Nanobody mutants against the protease Prp from Desulfitibacter

The surface this nanobody (VHH) covers on the ribosomal processing cysteine protease Prp is built from the side of a helix, a neighboring strand and nearby loops. It mixes hydrophobic side chains with polar groups and exposed backbone. All structures and outcomes here are computed, so statements about binding are predictions with no affinity measurement behind them.

Target sequence, possibly one domain of the protein: MVIVKIIFKDKDNKEIVGFQIEGHAHFSQKGQDIVCSAVSVLAQTTIIGLGKYLCESSFNYSIKDGYLDCKLQNKLTSDENKAAQILLTTMYLGIQSIEESYASHVRILKEV

Starting nanobody: EVQLVESGGGLVQAGGSLRLSCVASGITLEDLARAWYRQPPGNERDWVATIIGKRTNYADSVKGRFTVSRDNAKNTLYLQMNSLEPEDTATYYCWDFFRGIWGQGTLVTVSS

Predicted starting complex, target first:
């Protein structure tokens, strides 16, 4: 099972400021775990996109075996914040769609 | 099926250099996260370096000495290791985050 934590700025759950993905280390040991691969690609492409539109000082990430973490820093420009919210919200919507179809494989937790 | 094959390991004297290669066979997604890990004799695997897109991160113990890079035309990940120390002695593994797969490893031995 993959656990996806979405970190919101406020309790209104509108602005995303980070996310964490944890799971069992062997998602694709067999090369057949499509659900875990889909979550992984969504998260990684979001980080690649953030790197394209945000300065390196505007966000941090860690990618390790069984763990992926990303968080926005405090001083984004208006343009950076717009890009970040589009990318993070798109990732969140994609992961929600996967969770709805595969709830035994993916769980979303919301945090502030 | 995707497989990762490391090469370039061997015996080297302290202060020396080696370049490790990891060739991926099969269909891969360029720019997704790949990493180097190492397993010292009798110890657990330790993270060494990660590349995602054009961005790189390093463990503190190897910063300034090791450089990760990739050649997408050859589907190959590299680890350039300079100023090698006996503590760098380990089996080095290539890791693909998308599929969660490991290579078979290549042994690096650094003698005093």

Residues are numbered sequentially along each chain, not by an antibody numbering scheme. At the start, binder CDR1 meets the target helix at Gln44, and CDR2 spans helix and strand, with binder Ile52 against target Gln44, Ile47, Ile48, Tyr61 and Ile63. CDR3 reaches from target Ser37 and Val41 to Asp65, where framework residues also make contact. Every mutation is in the binder, and each mutant is built on and compared with the current lead, the best design so far.

Mutant 1. Asn57Lys changes a CDR2 residue lying against target Tyr61, and Gly100Glu changes a CDR3 residue that only grazes target Ala25 and Ser28. The pair is computed to be favorable and becomes the current lead. Lys57 stays against Tyr61 and hydrogen-bonds to target Asn60, while Glu100 hydrogen-bonds to target His24. Binder Trp95 loses its contact with target Lys64. The longer side chains probably help by reaching new polar partners, but the gain cannot be assigned to either one.

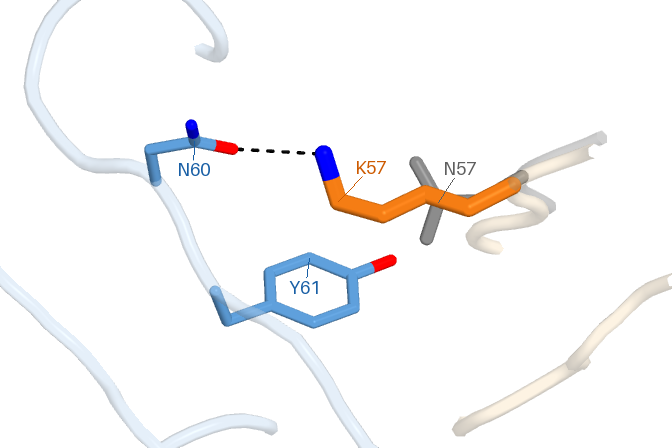
Asn57Lys beside target Asn60 and Tyr61, with the old side chain in gray, the new one in orange and target residues in blue. Here and below, any dashes link polar atoms that lie close in one sampled model; the text follows the consensus of the predictions, so the two can differ.

Mutant 2. Thr50Ile replaces a CDR2 threonine that hydrogen-bonds to the backbone of target Ile63. The modelled interaction gets weaker, and Thr50 is kept. Ile50 rests against Ile63 but has no hydroxyl to offer it, and binder Trp47 and Phe97 both lose touch with target Lys64. New contacts with target His24 and Ala25 do not make up the difference. A larger, wholly nonpolar group seems to fit poorly beside this stretch of backbone.

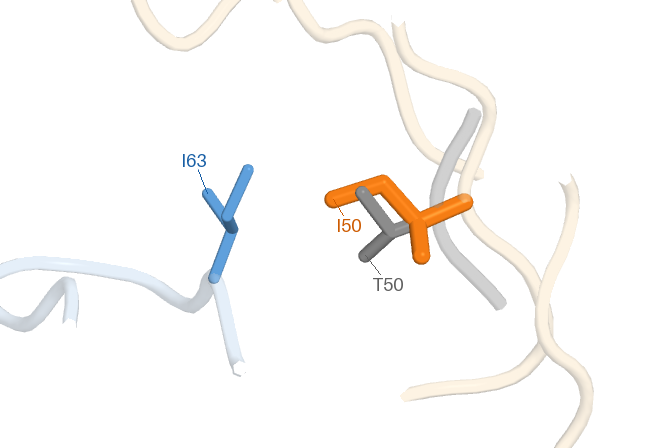
Thr50Ile next to target Ile63.

Mutant 3. Leu32Met alters a CDR1 residue in contact with target Gln44, and Thr50Val alters the threonine bonded to the target Ile63 backbone. This mutant ranks about level with the current lead and is not carried forward. Met32 keeps the Gln44 contact, Val50 has no consistent partner, and binder Arg55 gains a salt bridge to target Glu56. The Thr50 hydrogen bond is therefore dispensable in this combination, perhaps because valine preserves threonine's shape or because the other changes compensate.

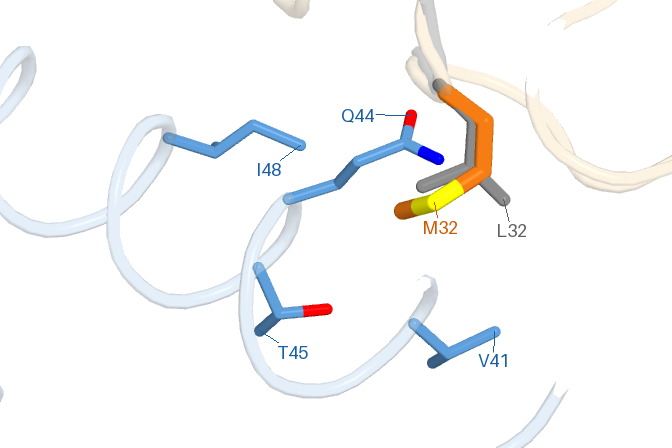
Leu32Met among target Val41, Gln44, Thr45 and Ile48.

Mutant 4. Thr56Gln lengthens a CDR2 side chain at a position that only brushes target Tyr61. The predicted binding is essentially unchanged, and Thr56 stays. Gln56 is just as marginal a neighbor of Tyr61, which suggests that the added length finds nothing to engage.

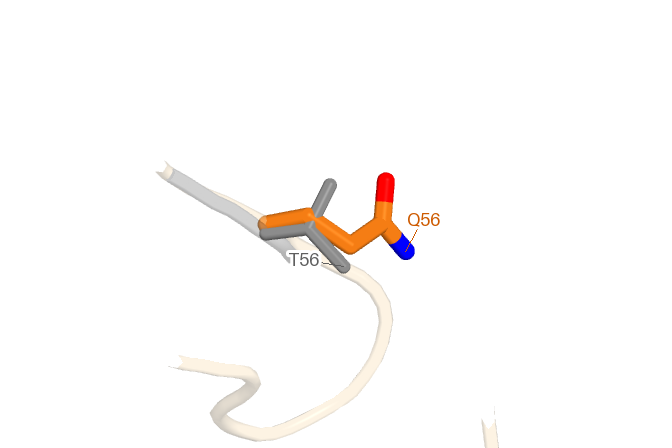
Thr56Gln, with no target residue near enough to be drawn.

Mutant 5. Thr50Ala trims the side chain that hydrogen-bonds to the target Ile63 backbone. The mutant is less likely to bind, by the model, and is dropped. Ala50 hardly reaches Ile63. Since isoleucine also ranks lower while the valine-containing pair holds level, size may matter here as well as the hydroxyl. Threonine supplies both a moderate size and a hydrogen bond.

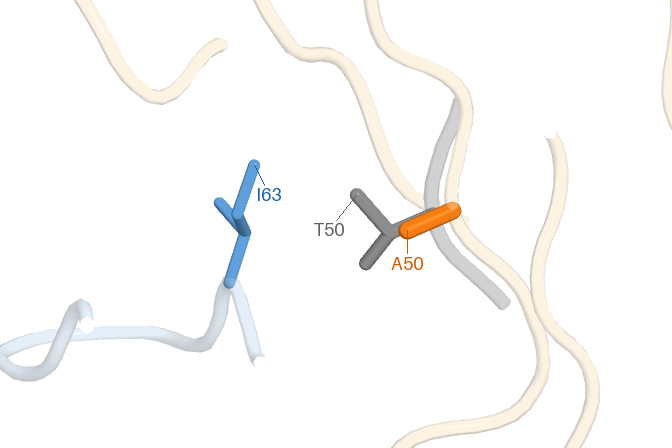
Thr50Ala beside target Ile63.

Mutant 6. Arg55Ala shortens a CDR2 arginine that hydrogen-bonds to the target Gly51 backbone and lies against Gly51, Glu56, Phe59 and Tyr61. It comes with Phe98Met, at a CDR3 position resting on target Ser37 and Val41. Together they are computed to be neutral, leaving the current lead in place. Ala55 still touches Phe59 and Tyr61, and its backbone hydrogen-bonds to Tyr61. Met98 keeps the old contacts and adds target Phe27. Elsewhere, binder Trp95 gains contact with target Ile63 and Lys64, while binder Tyr37 loses its hydrogen bond to the target Asp65 backbone. Gains and losses may cancel, but neither the arginine's charge nor the phenylalanine's ring appears essential.

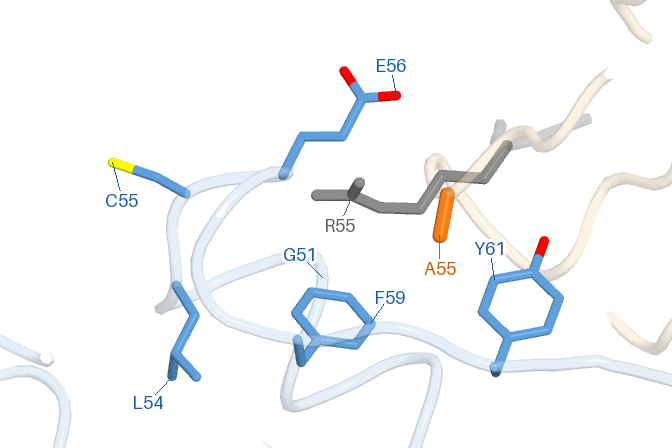
Arg55Ala with target Gly51, Leu54, Cys55, Glu56, Phe59 and Tyr61.

Mutant 7. Gly53Leu adds a side chain in CDR2, where the glycine just skims target Ile48. Phe97Trp enlarges a CDR3 ring that contacts target Gln44, Ile63, Lys64, Tyr67 and Leu68. The result is computed to be strongly unfavorable, and both mutations are discarded. The model cannot place this nanobody on the target with confidence, so there are no reliable new contacts to interpret. Tryptophan may overfill an enclosed space, or leucine may disturb a loop that relies on glycine's flexibility. This mutant cannot distinguish the two.

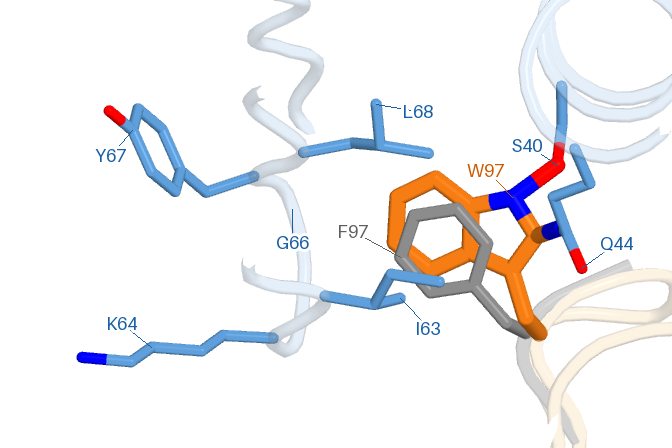
Phe97Trp amid target Ser40, Gln44, Ile63, Lys64, Gly66, Tyr67 and Leu68.

Mutant 8. Phe97Ala removes the ring lying among target Gln44, Ile63, Lys64, Tyr67 and Leu68. The modelled interaction gets stronger, and this mutant takes over as the current lead. Ala97 makes only glancing contact with target Ser40, Gln44 and Ile63, but binder Trp95 now settles against Ile63 and Lys64. The likely reading is that phenylalanine crowds this spot and keeps its neighbor from seating well. A residue can touch much of the target and still be a poor fit.

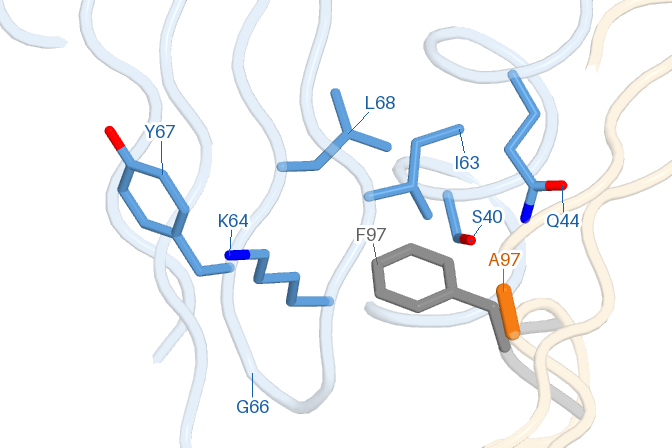
Phe97Ala with target Ser40, Gln44, Ile63, Lys64, Gly66, Tyr67 and Leu68.

Mutant 9. Ile101Ser makes a CDR3 position small and polar, where isoleucine has no lasting contact with the target. The ranking hardly moves, and Ile101 is retained. Serine finds no regular partner either, so the position appears to lie outside the working interface.

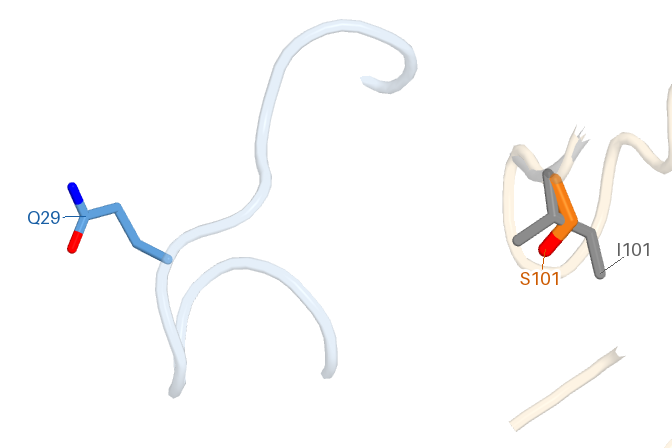
Ile101Ser near target Gln29.

Mutant 10. Ala97Ile enlarges the residue that lightly touches target Ser40, Gln44 and Ile63, while Phe98Leu replaces the ring on target Ser37 and Val41. By the model, this mutant is far less likely to bind, and it is set aside. Ile97 presses on Ser40, and Leu98 retains only a faint contact with Ser37, having left Val41. A branched side chain at 97 could be lifting the loop off the helix, although this pair alone does not show which mutation is responsible.

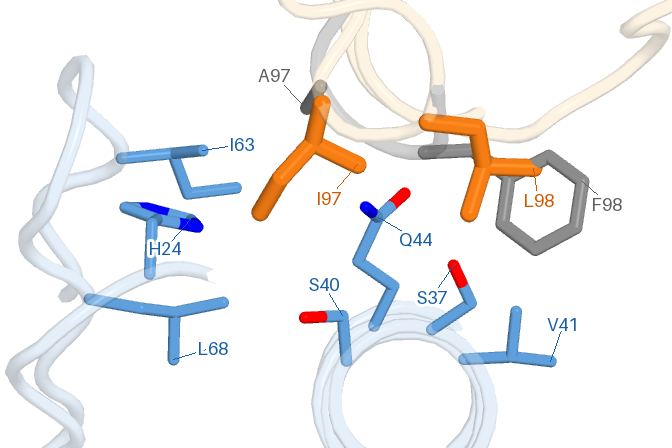
Ala97Ile and Phe98Leu with target His24, Ser37, Ser40, Val41, Gln44, Ile63 and Leu68.

Mutant 11. Arg55Leu replaces the arginine that, in the current lead, hydrogen-bonds to the backbone of target Gly51 and Leu54 and contacts Gly51, Glu56, Phe59 and Tyr61. It ranks higher and is adopted as the current lead. Leu55 gives up the hydrogen bonds but lies against the same Gly51, Glu56, Phe59 and Tyr61. This partly aromatic patch probably values nonpolar coverage, which leucine provides without the cost of stripping water from a charged group. That would also fit the level result with alanine in mutant 6, which sheds the charge but covers less.

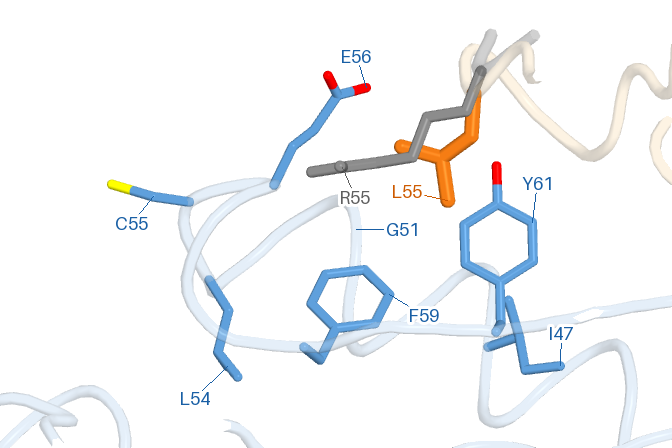
Arg55Leu among target Ile47, Gly51, Leu54, Cys55, Glu56, Phe59 and Tyr61.

Mutant 12. Glu30Ala removes a CDR1 charge that has no stable partner on the target. The effect is computed to be negligible, so Glu30 remains. Ala30 also stays clear of the target. Binder Tyr37 loses its hydrogen bond to the target Asp65 backbone and binder Trp47 leaves target Lys64, apparently at little cost.

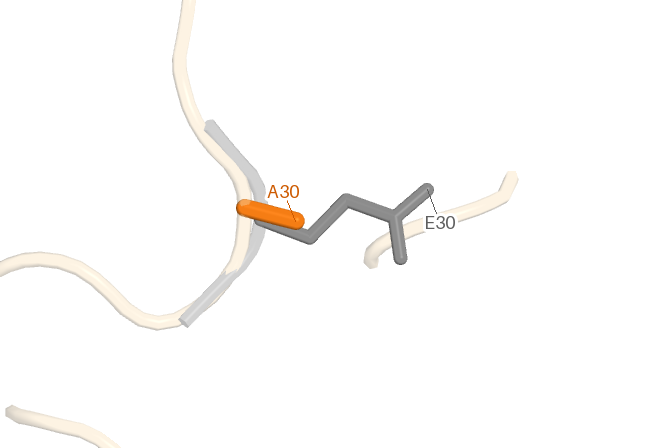
Glu30Ala, which has no target residue close enough to show.

Mutant 13. Asp31Glu extends an acidic CDR1 side chain at the fringe of target Ile48. The modelled interaction holds steady, and the current lead stands. Glu31 reaches Ile48 no better, as might be expected of a carboxylate beside a hydrocarbon side chain.

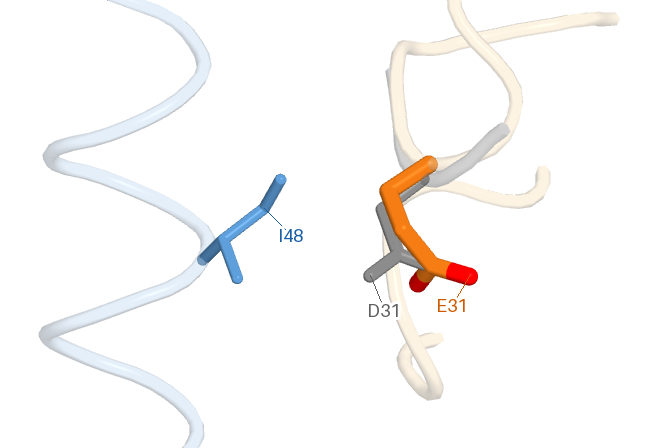
Asp31Glu near target Ile48.

Mutant 14. Lys57Trp puts a large aromatic group in place of the lysine that hydrogen-bonds to target Asn60 and leans on Tyr61. The mutant ranks much lower and is not kept. Trp57 scarcely meets Tyr61, the Asn60 bond is gone, and binder Leu55 loses contact with target Glu56. The rigid ring system seems unable to lie along the strand as the slimmer asparagine and lysine do, and it may displace part of CDR2.

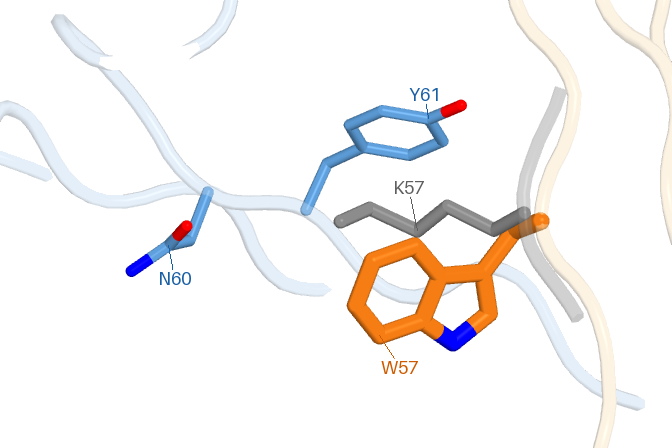
Lys57Trp beside target Asn60 and Tyr61.

Mutant 15. Ala33Ile enlarges a CDR1 residue that touches target Ile63 and hydrogen-bonds through its backbone to target Gln44. Thr50Leu replaces the threonine, which in the current lead only grazes Ile63. The modelled interaction gets much weaker, and neither mutation is retained. Ile33 keeps the old contacts and also presses on Gln44, while Leu50 merely brushes target Tyr61 and Ile63. Binder Ile52 loses Ile63, and binder Tyr37 and Trp47 lose target Asp65 and Lys64. Extra bulk around Ile63 plausibly pushes the nanobody off the strand, though the share of each mutation is unknown.

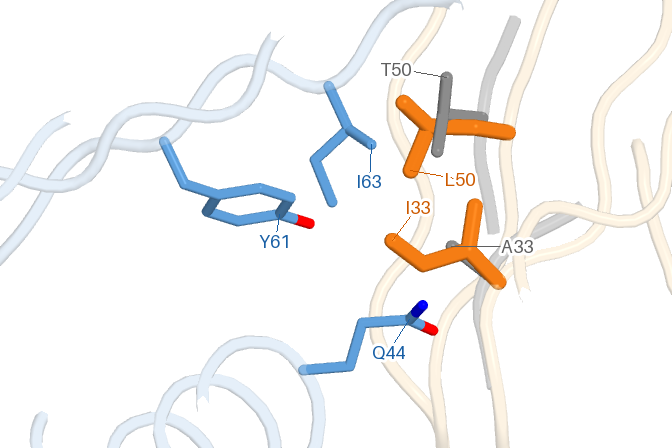
Ala33Ile and Thr50Leu with target Gln44, Tyr61 and Ile63.

Mutant 16. Ala33Thr and Ala97Gln introduce polar side chains, the first at the position touching target Gln44 and Ile63, the second at the position skimming Ser40, Gln44 and Ile63. The combination is computed to be highly unfavorable, so both alanines stay. Thr33 adds a hydrogen bond to Gln44, and Gln97 hydrogen-bonds to Ser40 and Gln44. The contacts of binder Tyr37 and Trp47 disappear, but their loss in mutant 12 has little effect, so it does not explain this drop. More likely, the new hydrogen bonds fail to repay the crowding and the burial of polar groups at one or both positions.

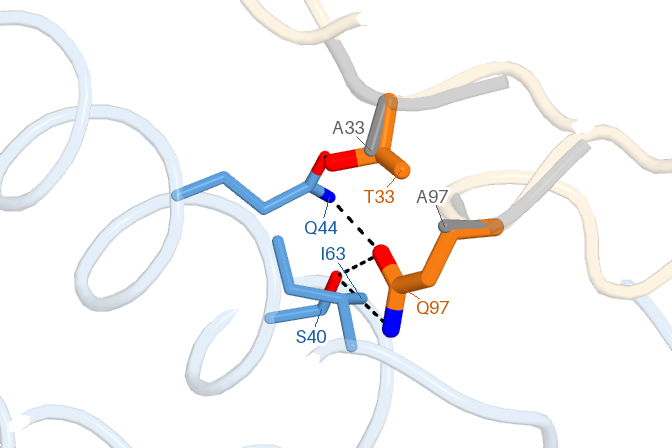
Ala33Thr and Ala97Gln with target Ser40, Gln44 and Ile63.

Mutant 17. Asp31Arg reverses the charge at the edge of target Ile48, and Phe98Met replaces the ring against target Ser37 and Val41. The mutant is about as likely to bind as the current lead, by the model, and does not replace it. Arg31 remains peripheral, and Met98 covers the same Ser37 and Val41. Position 31 seems indifferent to charge, while a flexible hydrophobic chain appears to serve at 98, as in mutant 6.

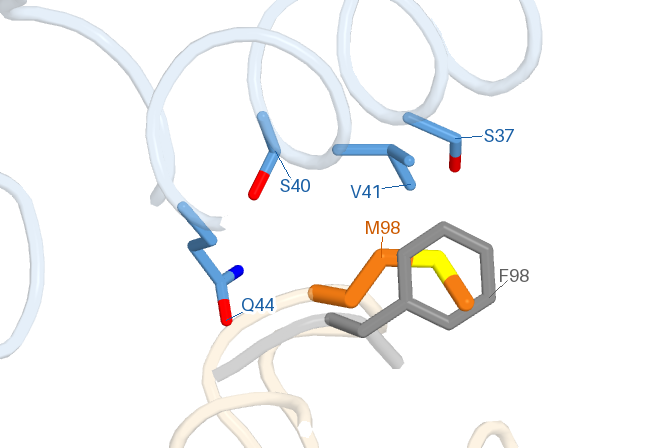
Phe98Met with target Ser37, Ser40, Val41 and Gln44.

Mutant 18. Lys57Asn restores the starting residue where lysine hydrogen-bonds to target Asn60 and contacts Tyr61, and Phe98Leu replaces the ring on target Ser37 and Val41. The pair ranks higher and becomes the current lead. Asn57 lies against Tyr61 and hydrogen-bonds to its backbone, binder Thr50 regains its bond to the target Ile63 backbone, and Leu98 sits on both Ser37 and Val41. Closer pairing with the strand may explain the gain, but neither mutation is tested alone. Leucine's fit beside Ala97 points toward Ile97 as the trouble in mutant 10, and the return to asparagine shows that Lys57 is not needed for a high rank.

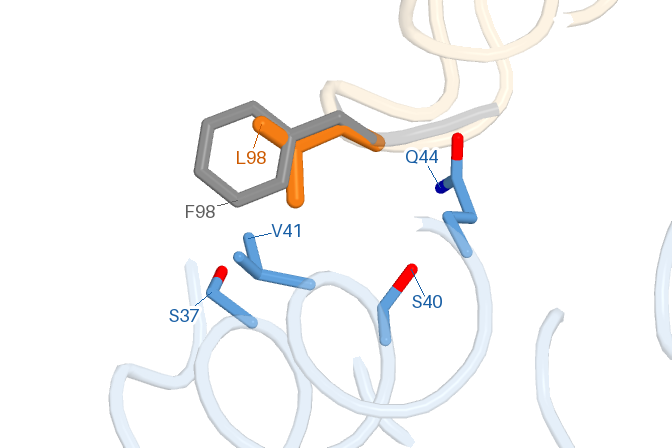
Phe98Leu with target Ser37, Ser40, Val41 and Gln44.

Mutant 18 is the best design overall. It differs from the start by Arg55Leu, Phe97Ala, Phe98Leu and Gly100Glu, ranks far higher, and has a confidently predicted interface.

Final nanobody: EVQLVESGGGLVQAGGSLRLSCVASGITLEDLARAWYRQPPGNERDWVATIIGKLTNYADSVKGRFTVSRDNAKNTLYLQMNSLEPEDTATYYCWDALREIWGQGTLVTVSS

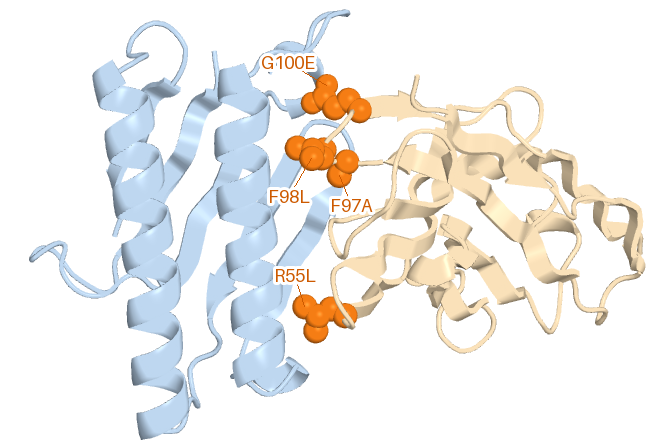
The whole final complex, with the target in pale blue, the binder in pale orange and the side chains that differ from the start as orange spheres.

The predictions favor a binder that fits closely across the target's helix and strand. Binder Ile52 bridges the two, Leu32 and the Ala33 backbone meet target Gln44, and Trp95 covers target Ile63, Lys64 and Asp65, with framework Tyr37, Trp47 and Trp102 alongside. Of these, only positions 32 and 33 are varied, so the role of the others rests on their modelled contacts.

The clearest preferences, each supported by a single mutation, are alanine over phenylalanine at binder position 97 and leucine over arginine at 55, against target Phe59 and Tyr61. The strand's backbone suits compact polar side chains, with binder Thr50 bonding to target Ile63 and Asn57 to target Tyr61. Position 98 accepts leucine, methionine or phenylalanine over target Ser37 and Val41. Binder Glu100 offers a hydrogen bond to target His24, though its own contribution is never isolated. The substitutions tried at binder positions 30, 31, 56 and 101 make little predicted difference.

The main thing to avoid is added bulk around target Gln44 and Ile63. Every mutant that enlarges binder position 33 or 97 ranks far lower, even when it gains hydrogen bonds, although each carries a second mutation. The predictions also disfavor tryptophan at 57 and either alanine or isoleucine at 50.